# Antibody replacements against a Megasphaera nucleotidyltransferase family protein

Target, a nucleotidyltransferase family protein from Megasphaera: MGIIMTVYSIYEEPVQRVKDVVLQHFKERDVRVYLFGSWARGEQKMSSDIDIAIDSRDDISYEITLLRERLEESTIPRHVDVVDMHHAGAALCRRIREEGVLWKE

Starting antibody Fv, with heavy (H:) and light (L:) chains each numbered sequentially: VH: QVQLVQSGAEVKKPGASVKVSCKASGYALANKAKHWVRQAPGQGLEWMGRIKLSGITIKYAPRLQDRVTMTRDTSTSTVYMELSSLRSEDTAVYYCARLRQYLPNDYWGQGTTVTVSS VL: DVVMTQSPLSLPVTLGQPASISCKSSQSVENYFGINYLHWFQQRPGQSPRRLIYKASDRDSGVPDRFSGSGSGTDFTLKISRVEAEDVGVYYCMQSKQFPRTFGQGTRLEIK

Backbone model:
Amino acid sequence: MGIIMTVYSIYEEPVQRVKDVVLQHFKERDVRVYLFGSWARGEQKMSSDIDIAIDSRDDISYEITLLRERLEESTIPRHVDVVDMHHAGAALCRRIREEGVLWKE
Amino acid sequence: QVQLVQSGAEVKKPGASVKVSCKASGYALANKAKHWVRQAPGQGLEWMGRIKLSGITIKYAPRLQDRVTMTRDTSTSTVYMELSSLRSEDTAVYYCARLRQYLPNDYWGQGTTVTVSS
Amino acid sequence: DVVMTQSPLSLPVTLGQPASISCKSSQSVENYFGINYLHWFQQRPGQSPRRLIYKASDRDSGVPDRFSGSGSGTDFTLKISRVEAEDVGVYYCMQSKQFPRTFGQGTRLEIK
Repeated sequence: MGIIMTVYSIYEEPVQRVKDVVLQHFKERDVRVYLFGSWARGEQKMSSDIDIAIDSRDDISYEITLLRERLEESTIPRHVDVVDMHHAGAALCRRIREEGVLWKE
Repeated sequence: QVQLVQSGAEVKKPGASVKVSCKASGYALANKAKHWVRQAPGQGLEWMGRIKLSGITIKYAPRLQDRVTMTRDTSTSTVYMELSSLRSEDTAVYYCARLRQYLPNDYWGQGTTVTVSS
Repeated sequence: DVVMTQSPLSLPVTLGQPASISCKSSQSVENYFGINYLHWFQQRPGQSPRRLIYKASDRDSGVPDRFSGSGSGTDFTLKISRVEAEDVGVYYCMQSKQFPRTFGQGTRLEIK
């Protein structure tokens, strides 16, 4: 029981907590949200950064800055990288769309 | 009024402990992460650690981690820094600060002078 | 720890002339997406420190536009386009990319 609870807590709390914060932040906005990187591929280590990408037609640099601050002030014990796909290179954007786990559309 | 107000100056003997308080007023500062930074006389700034409210996550500078404890009281919007086993080298002004790295403006307390002498 | 090296450590400047302070880090303070976790602080005599610049080049509110920051990765510069008497003090760079956060040694700016 404790081992099972611990496993669920580790898996759910870091990544699920990030998902909750990010989706709440963009609740009223028309953006796509992806999880990408090692967590999306199942190749993560305990210390791995959590990589999130935001795909917006519009320039939402300020909203992304606010998200980064919110994540930093949160209970999340991992560093979260937030990629603004509006300003990212084409190769990175292509990799995110191909490998990423879509969280919101 | 948006400000960080620290407790008053302390004179301590070697081997004692000191606990400095930092009370935040104003919505922009209340219950937000705080940093502690010290400055020995005539010297530069040394980062001591950070305490976050939203998830009892505390980071201490490795050089001090065995002697420093940071706590907080959310009901009074006050953070505390306690330094134990004081040495003469701990004589410094101790600052609390609200430091943001993505958004404009920081806030600093007025500083608390701690003098360690026999 | 990331070592932050400032130069010069003492900077006498003629009133109204420009000043430039260098800060070099022992490892990159730039993240994957181009954010530089490098910040500049001013400490006037007898006062608490005050941040001037964050993320290498963004000016805090109320900081005069004669202050500007530039650089990326490991090499950063704070410039004052025209030094005024109120600019006397010690300037520190600080990185927040790596734990623990670390300051440079400080650069003392004086009017000569």

All structures and outcomes here are computed predictions, not laboratory measurements.

## H:p.Tyr102Phe

Q: H:Tyr102 in CDR-H3 rests against target Arg68. Is phenylalanine here likely to strengthen binding?

A: No, it probably weakens it greatly, so tyrosine stays. The mutant cannot be placed reliably on the target. The missing hydroxyl may matter, but there are no dependable contacts to show how.

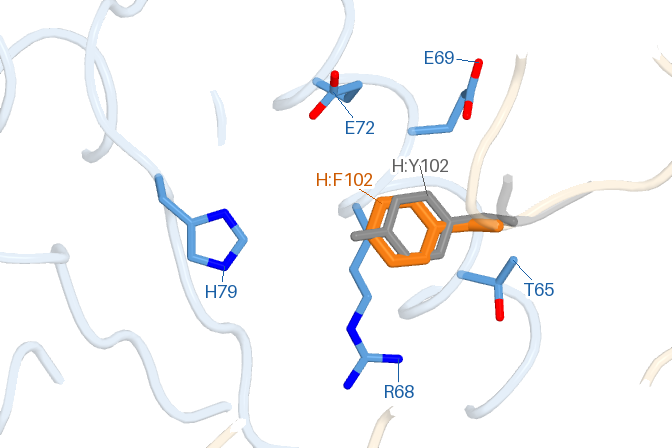
H:p.Tyr102Phe, with the old side chain gray, the new one orange, and target residues including Arg68 and Glu72 blue. The close-ups each come from a single predicted structure, whose polar contacts are dashed; only those that persist from model to model count as bonds in the text.

## L:p.Tyr32Lys

Q: L:Tyr32 in CDR-L1 has no consistent target contact. Which is predicted to bind more tightly, the lysine mutant or the parent sequence, meaning the best design so far?

A: The mutant, which becomes the parent sequence. Lysine forms a salt bridge with target Asp51, so the gain probably comes from giving an idle position a complementary charge.

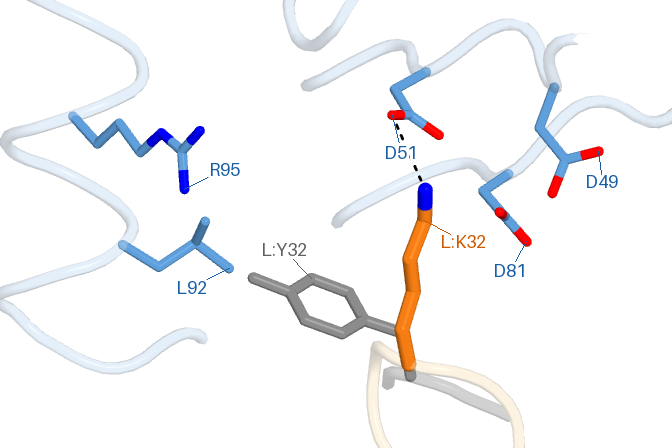
L:p.Tyr32Lys with target Asp49, Asp51 and Asp81.

## H:p.Ser54Asp

Q: H:Ser54 in CDR-H2 now only grazes target Glu73 and Thr75. Is predicted binding lower or higher with aspartate?

A: Higher, and the replacement is kept. Both H:Asp54 and H:Thr57 settle against target Thr75, while H:Gln101 stops packing against target Glu72. A closer fit around the threonine may outweigh that loss.

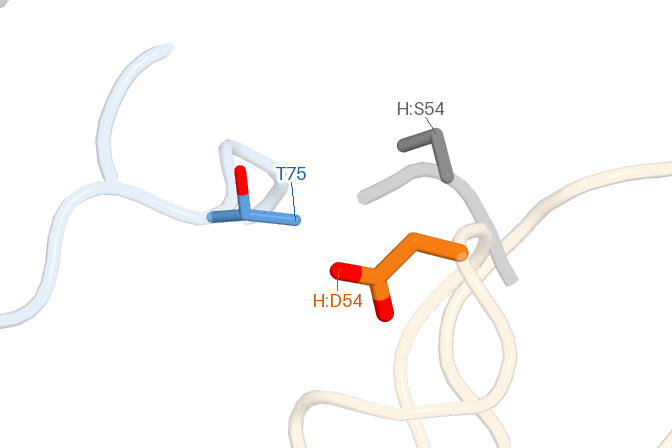
H:p.Ser54Asp beside target Thr75, with the old binder overlaid on the new pose.

## H:p.Ala33Tyr + L:p.Lys32Arg

Q: The backbone of H:Ala33 in CDR-H1 hydrogen-bonds to target Glu73, and L:Lys32 pairs with target Asp51. True or false: tyrosine and arginine, respectively, strengthen predicted binding.

A: False; modelled binding gets weaker, and neither is kept. Tyrosine retains the backbone bond and lies against target Glu72 and Glu73, while arginine bridges target Asp51 and Asp81. H:Gln101 and H:Tyr102 also gain backbone bonds to target Glu69. These added contacts do not explain the decline, and neither replacement can be blamed alone.

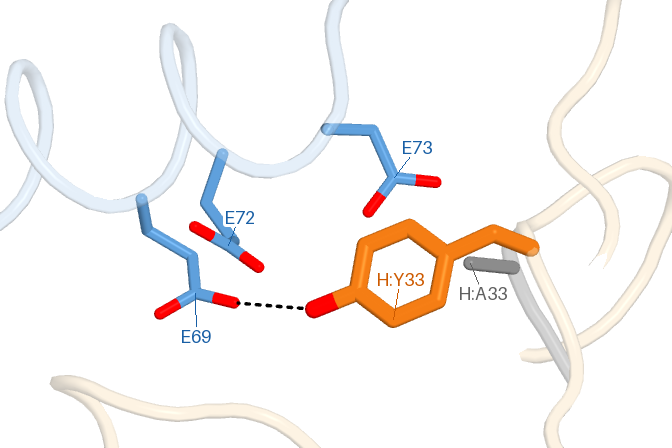
H:p.Ala33Tyr with target Glu69, Glu72 and Glu73.

## L:p.Tyr37Ile

Q: L:Tyr37 in CDR-L1 brushes target His79 and Asp81. Is isoleucine likely to strengthen binding?

A: No, it probably weakens it sharply, and the parent sequence stands. Isoleucine makes no lasting contact. Hydrogen bonds from L:Asn31 to target Asp81 and from H:Gln101 to target Glu72 disappear, although CDR-H3 gains other contacts with target Glu69 and Glu72. The tyrosine ring may support neighbouring loops in a way that a shorter, branched side chain cannot.

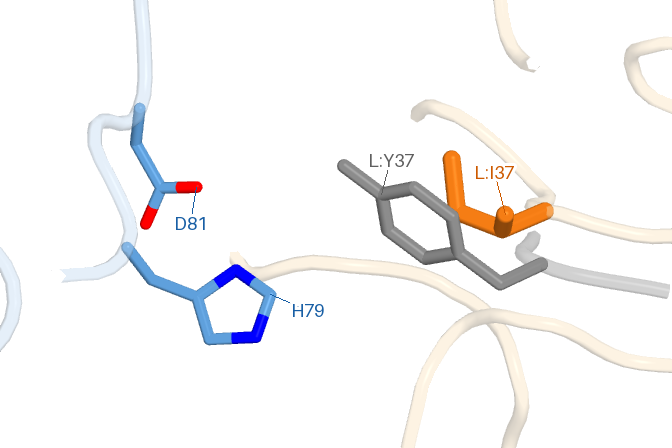
L:p.Tyr37Ile with target His79 and Asp81.

## H:p.Arg100Tyr + H:p.Tyr102Asp

Q: In CDR-H3, H:Arg100 lies against target Glu69 and H:Tyr102 against target Arg68. Which is expected to bind more tightly, the parent sequence or the mutant with tyrosine and aspartate at these respective positions?

A: The parent sequence, by far, so it stays. The pose shifts, and H:Tyr100 meets target Glu72 and Glu73, hydrogen-bonding to the latter, while H:Asp102 sits near the like-charged Glu72. H:Arg98 loses its salt bridge to target Glu73, and H:Leu103 leaves target Leu66. Charge repulsion plausibly contributes, though neither replacement is tested alone.

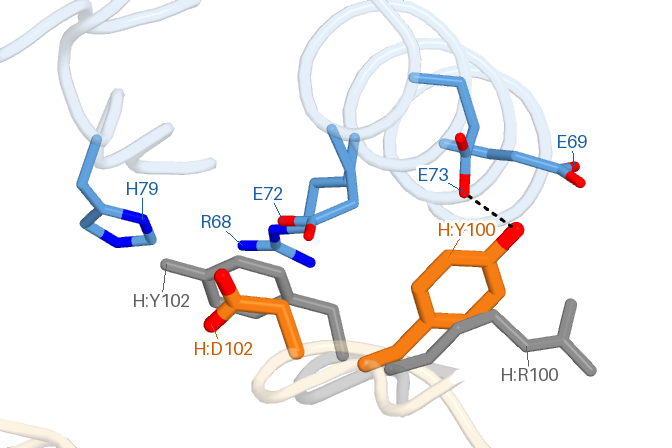
H:p.Arg100Tyr + H:p.Tyr102Asp near target Arg68, Glu69, Glu72 and Glu73, with the old binder overlaid on the new pose.

## L:p.Phe33Tyr

Q: L:Phe33 in CDR-L1 nestles among target Phe36, Asp51, Asp81, Val83 and Leu92. Is predicted binding lower or higher with tyrosine?

A: Neither; it is essentially the same, and phenylalanine stays. Tyrosine preserves the packing and adds a hydrogen bond to target Asp51. That bond may only repay the cost of stripping water from the polar groups.

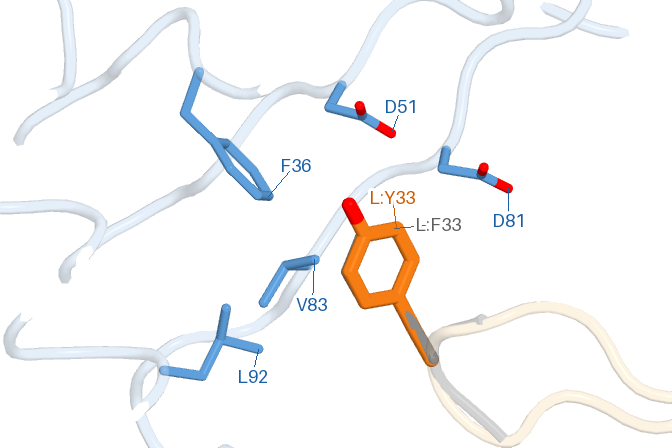
L:p.Phe33Tyr with target Phe36, Asp51, Asp81, Val83 and Leu92.

## H:p.Leu53His + L:p.Asn31Ser

Q: H:Leu53 in CDR-H2 skims target Glu73, and L:Asn31 in CDR-L1 hydrogen-bonds to target Asp81. True or false: histidine and serine, respectively, strengthen predicted binding.

A: True, modelled binding improves, and both join the parent sequence. Histidine lightly contacts target Glu73 and Thr75, serine grazes target Asp81 without the hydrogen bond, and H:Lys32 in CDR-H1 now leans on target Glu73. That new packing may help, but the contacts explain little and neither replacement earns separate credit.

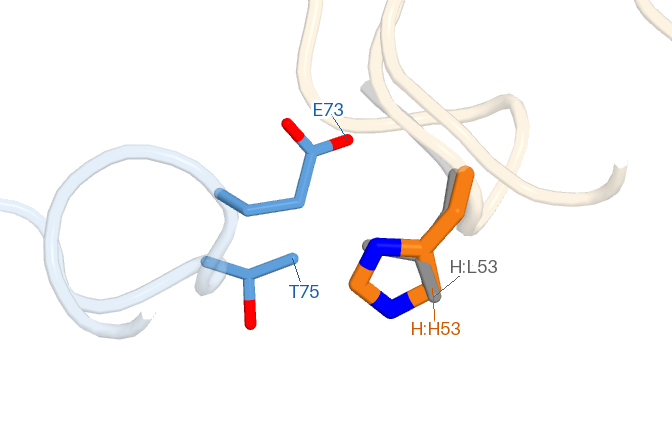
H:p.Leu53His with target Glu73 and Thr75.

## H:p.Asp54Lys

Q: H:Asp54 sits against target Thr75. Is reversing its charge with lysine likely to strengthen binding?

A: No, it probably weakens it, so aspartate remains. Lysine scarcely reaches target Thr75, and H:Lys32 loses its packing against target Glu73. A compact fit seems to matter more here than a positive charge near an acidic surface.

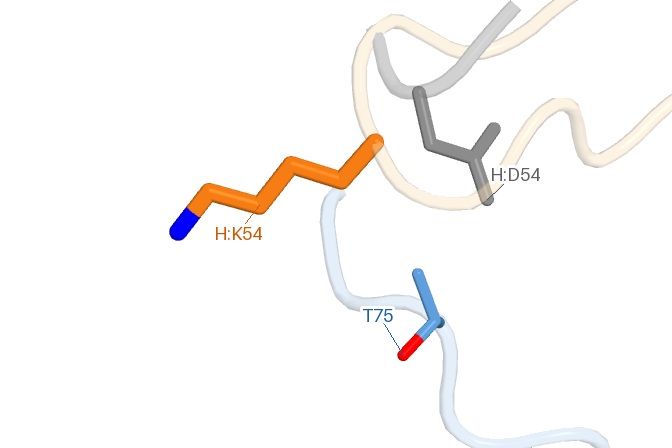
H:p.Asp54Lys with target Thr75.

## H:p.Asp54Arg + L:p.Ile35Tyr

Q: H:Asp54 contacts target Thr75, while L:Ile35 in CDR-L1 rests on target Arg68. Which is predicted to bind more tightly, the parent sequence or the mutant with arginine and tyrosine in their respective places?

A: The parent sequence, by a wide margin, and it is retained. Both new side chains only brush the old partners. H:Lys32 comes off target Glu73, although L:Tyr37 gains a hydrogen bond to target His79. The larger residues may fit poorly, but their individual effects are unresolved.

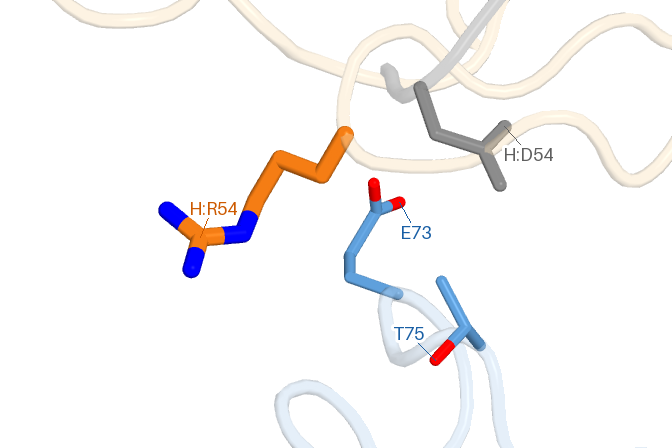
H:p.Asp54Arg with target Glu73 and Thr75.

## H:p.Lys52His

Q: H:Lys52 in CDR-H2 hydrogen-bonds to the backbone of target Glu72 and Ser74. Is predicted binding lower or higher with histidine?

A: Lower, so lysine stays. Histidine bonds to the backbone of target Glu73 and Ser74 and presses against Glu73, while H:Arg50 gains a salt bridge to target Glu72. Lysine's flexible, charged tip probably better suits the carbonyls exposed where the target helix ends.

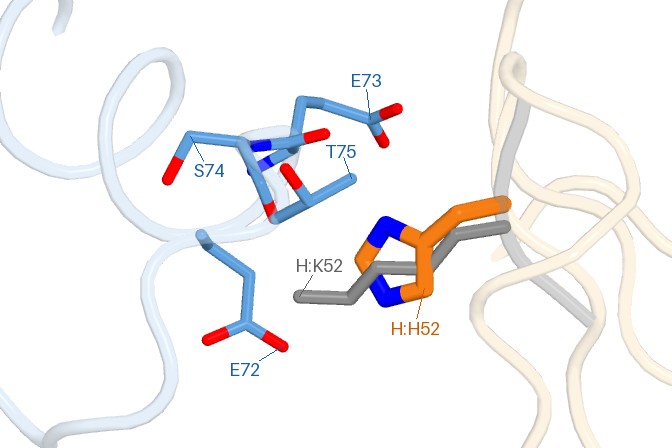
H:p.Lys52His with target Glu72, Glu73, Ser74 and Thr75.

## H:p.Tyr102Arg

Q: In the current parent sequence, H:Tyr102 lies across target Arg68 and Glu72. True or false: arginine here strengthens predicted binding.

A: False; modelled binding gets much weaker, and the mutant is dropped. Arginine contacts target Arg68, forms salt bridges with target Glu69 and Glu72, and adds a backbone bond to Glu69. Elsewhere, L:Lys32 gains a bridge to target Asp81 and L:Phe33 leaves target Asp51. The contacts alone do not explain the drop; perhaps salt bridges cannot make up for the ring's fit.

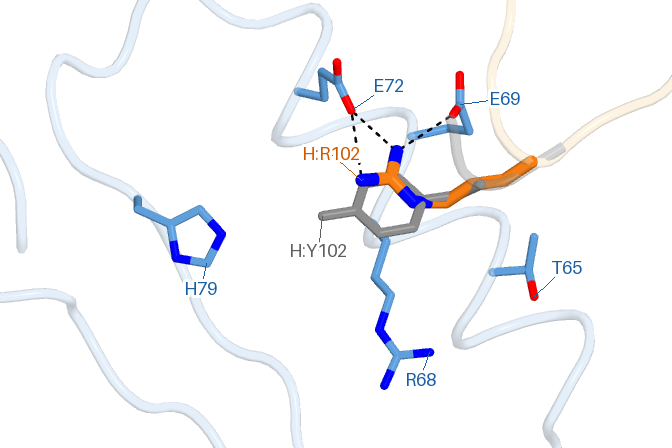
H:p.Tyr102Arg with target Arg68, Glu69 and Glu72.

## H:p.Tyr102Phe in the current parent sequence

Q: H:Tyr102 now contacts target Glu72 as well as Arg68, unlike in the starting design. Is removing its hydroxyl likely to strengthen binding in this setting?

A: No, it probably weakens it, though less severely than before, and tyrosine is retained. Phenylalanine stays against target Arg68 but loses Glu72, suggesting that the hydroxyl helps the ring span both.

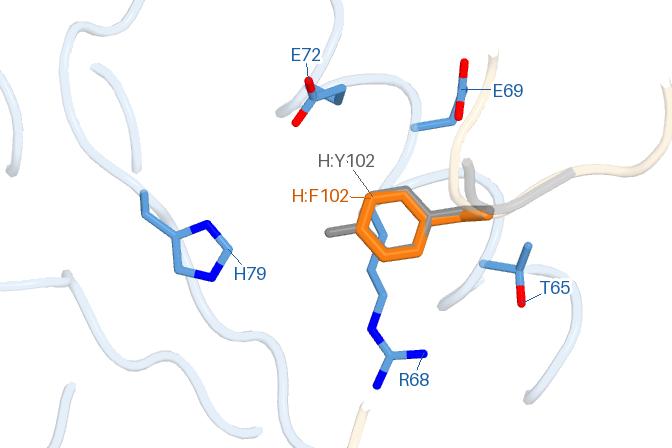
H:p.Tyr102Phe with target Arg68, Glu72 and His79.

## L:p.Phe33Lys

Q: L:Phe33 covers target Phe36, Val83 and Leu92, along with Asp51 and Asp81. Which is expected to bind more tightly, the lysine mutant or the parent sequence?

A: The parent sequence, by far, so lysine is rejected. It keeps packing only against target Asp81 and Val83 and forms no salt bridge. Since tyrosine is tolerated, this patch appears to favor an aromatic ring despite its acidic residues.

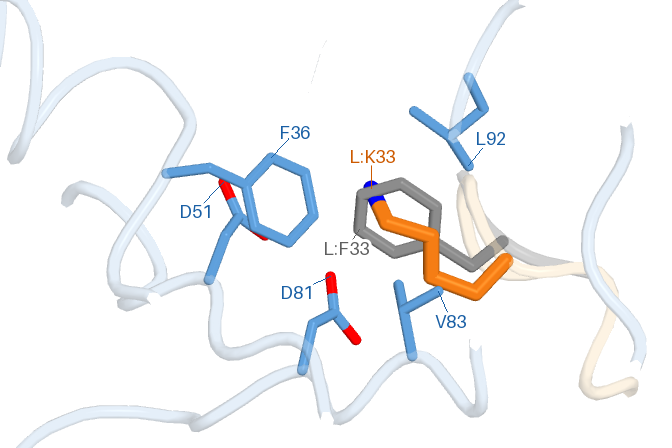
L:p.Phe33Lys with target Phe36, Asp51, Asp81, Val83 and Leu92.

## H:p.Tyr102Ile

Q: H:Tyr102 spans target Arg68 and Glu72 along the helix. Is predicted binding lower or higher with isoleucine?

A: Much lower, and tyrosine stays. Isoleucine contacts only target Arg68. H:Arg100 trades packing for a salt bridge with target Glu69, and H:Leu103 loses target Leu66. The branched side chain probably covers less of the helix and disturbs its neighbours.

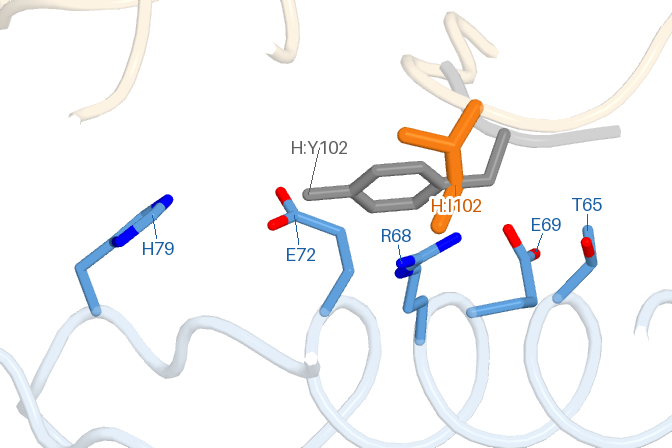
H:p.Tyr102Ile with target Thr65, Arg68, Glu69 and Glu72.

## What this target wants from a binder

The best design carries H:p.Leu53His + H:p.Ser54Asp + L:p.Asn31Ser + L:p.Tyr32Lys. Its interface is modelled confidently, and it is predicted to bind far better than the starting design.

Its sequence: VH: QVQLVQSGAEVKKPGASVKVSCKASGYALANKAKHWVRQAPGQGLEWMGRIKHDGITIKYAPRLQDRVTMTRDTSTSTVYMELSSLRSEDTAVYYCARLRQYLPNDYWGQGTTVTVSS VL: DVVMTQSPLSLPVTLGQPASISCKSSQSVESKFGINYLHWFQQRPGQSPRRLIYKASDRDSGVPDRFSGSGSGTDFTLKISRVEAEDVGVYYCMQSKQFPRTFGQGTRLEIK

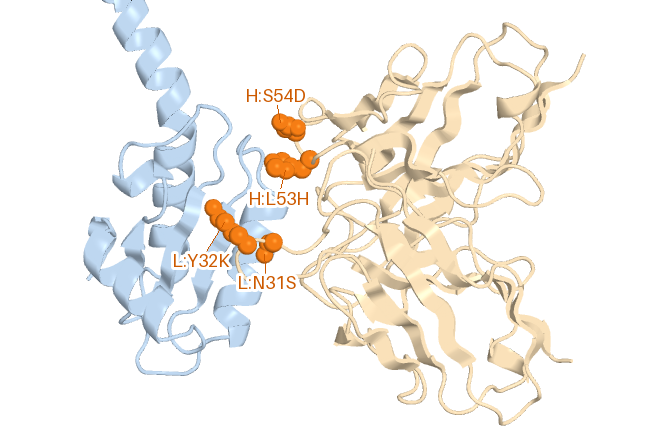
The final complex, with the target pale blue, the binder pale orange, and side chains that differ from the start as orange spheres.

Along the target's acidic helix, the predictions favor tyrosine at H:102, lying across target Arg68 and Glu72. Around it, H:Arg98 bridges target Glu69 and Glu73, H:Arg100 rests on Glu69, H:Gln101 hydrogen-bonds to Glu72, H:Leu103 covers Thr65, Leu66 and Glu69, and L:Ile35 meets Arg68. H:Lys32 and the H:Ala33 backbone hold target Glu73. None of these surrounding positions is varied alone, so their preferences are less certain.

Where the helix ends, the predictions favor lysine at H:52 for the target backbone and a compact aspartate at H:54 against target Thr75. In the light chain, they favor lysine at L:32 opposite target Asp51, an aromatic ring at L:33 over target Phe36, Val83 and Leu92, and tyrosine at L:37 despite its slight direct contact.

The predictions argue against long basic residues at H:54, removing the hydroxyl at H:102, and trading the rings at H:102, L:33 or L:37 for the charged or branched side chains tried. On this target, extra salt bridges and hydrogen bonds do not by themselves mean tighter predicted binding.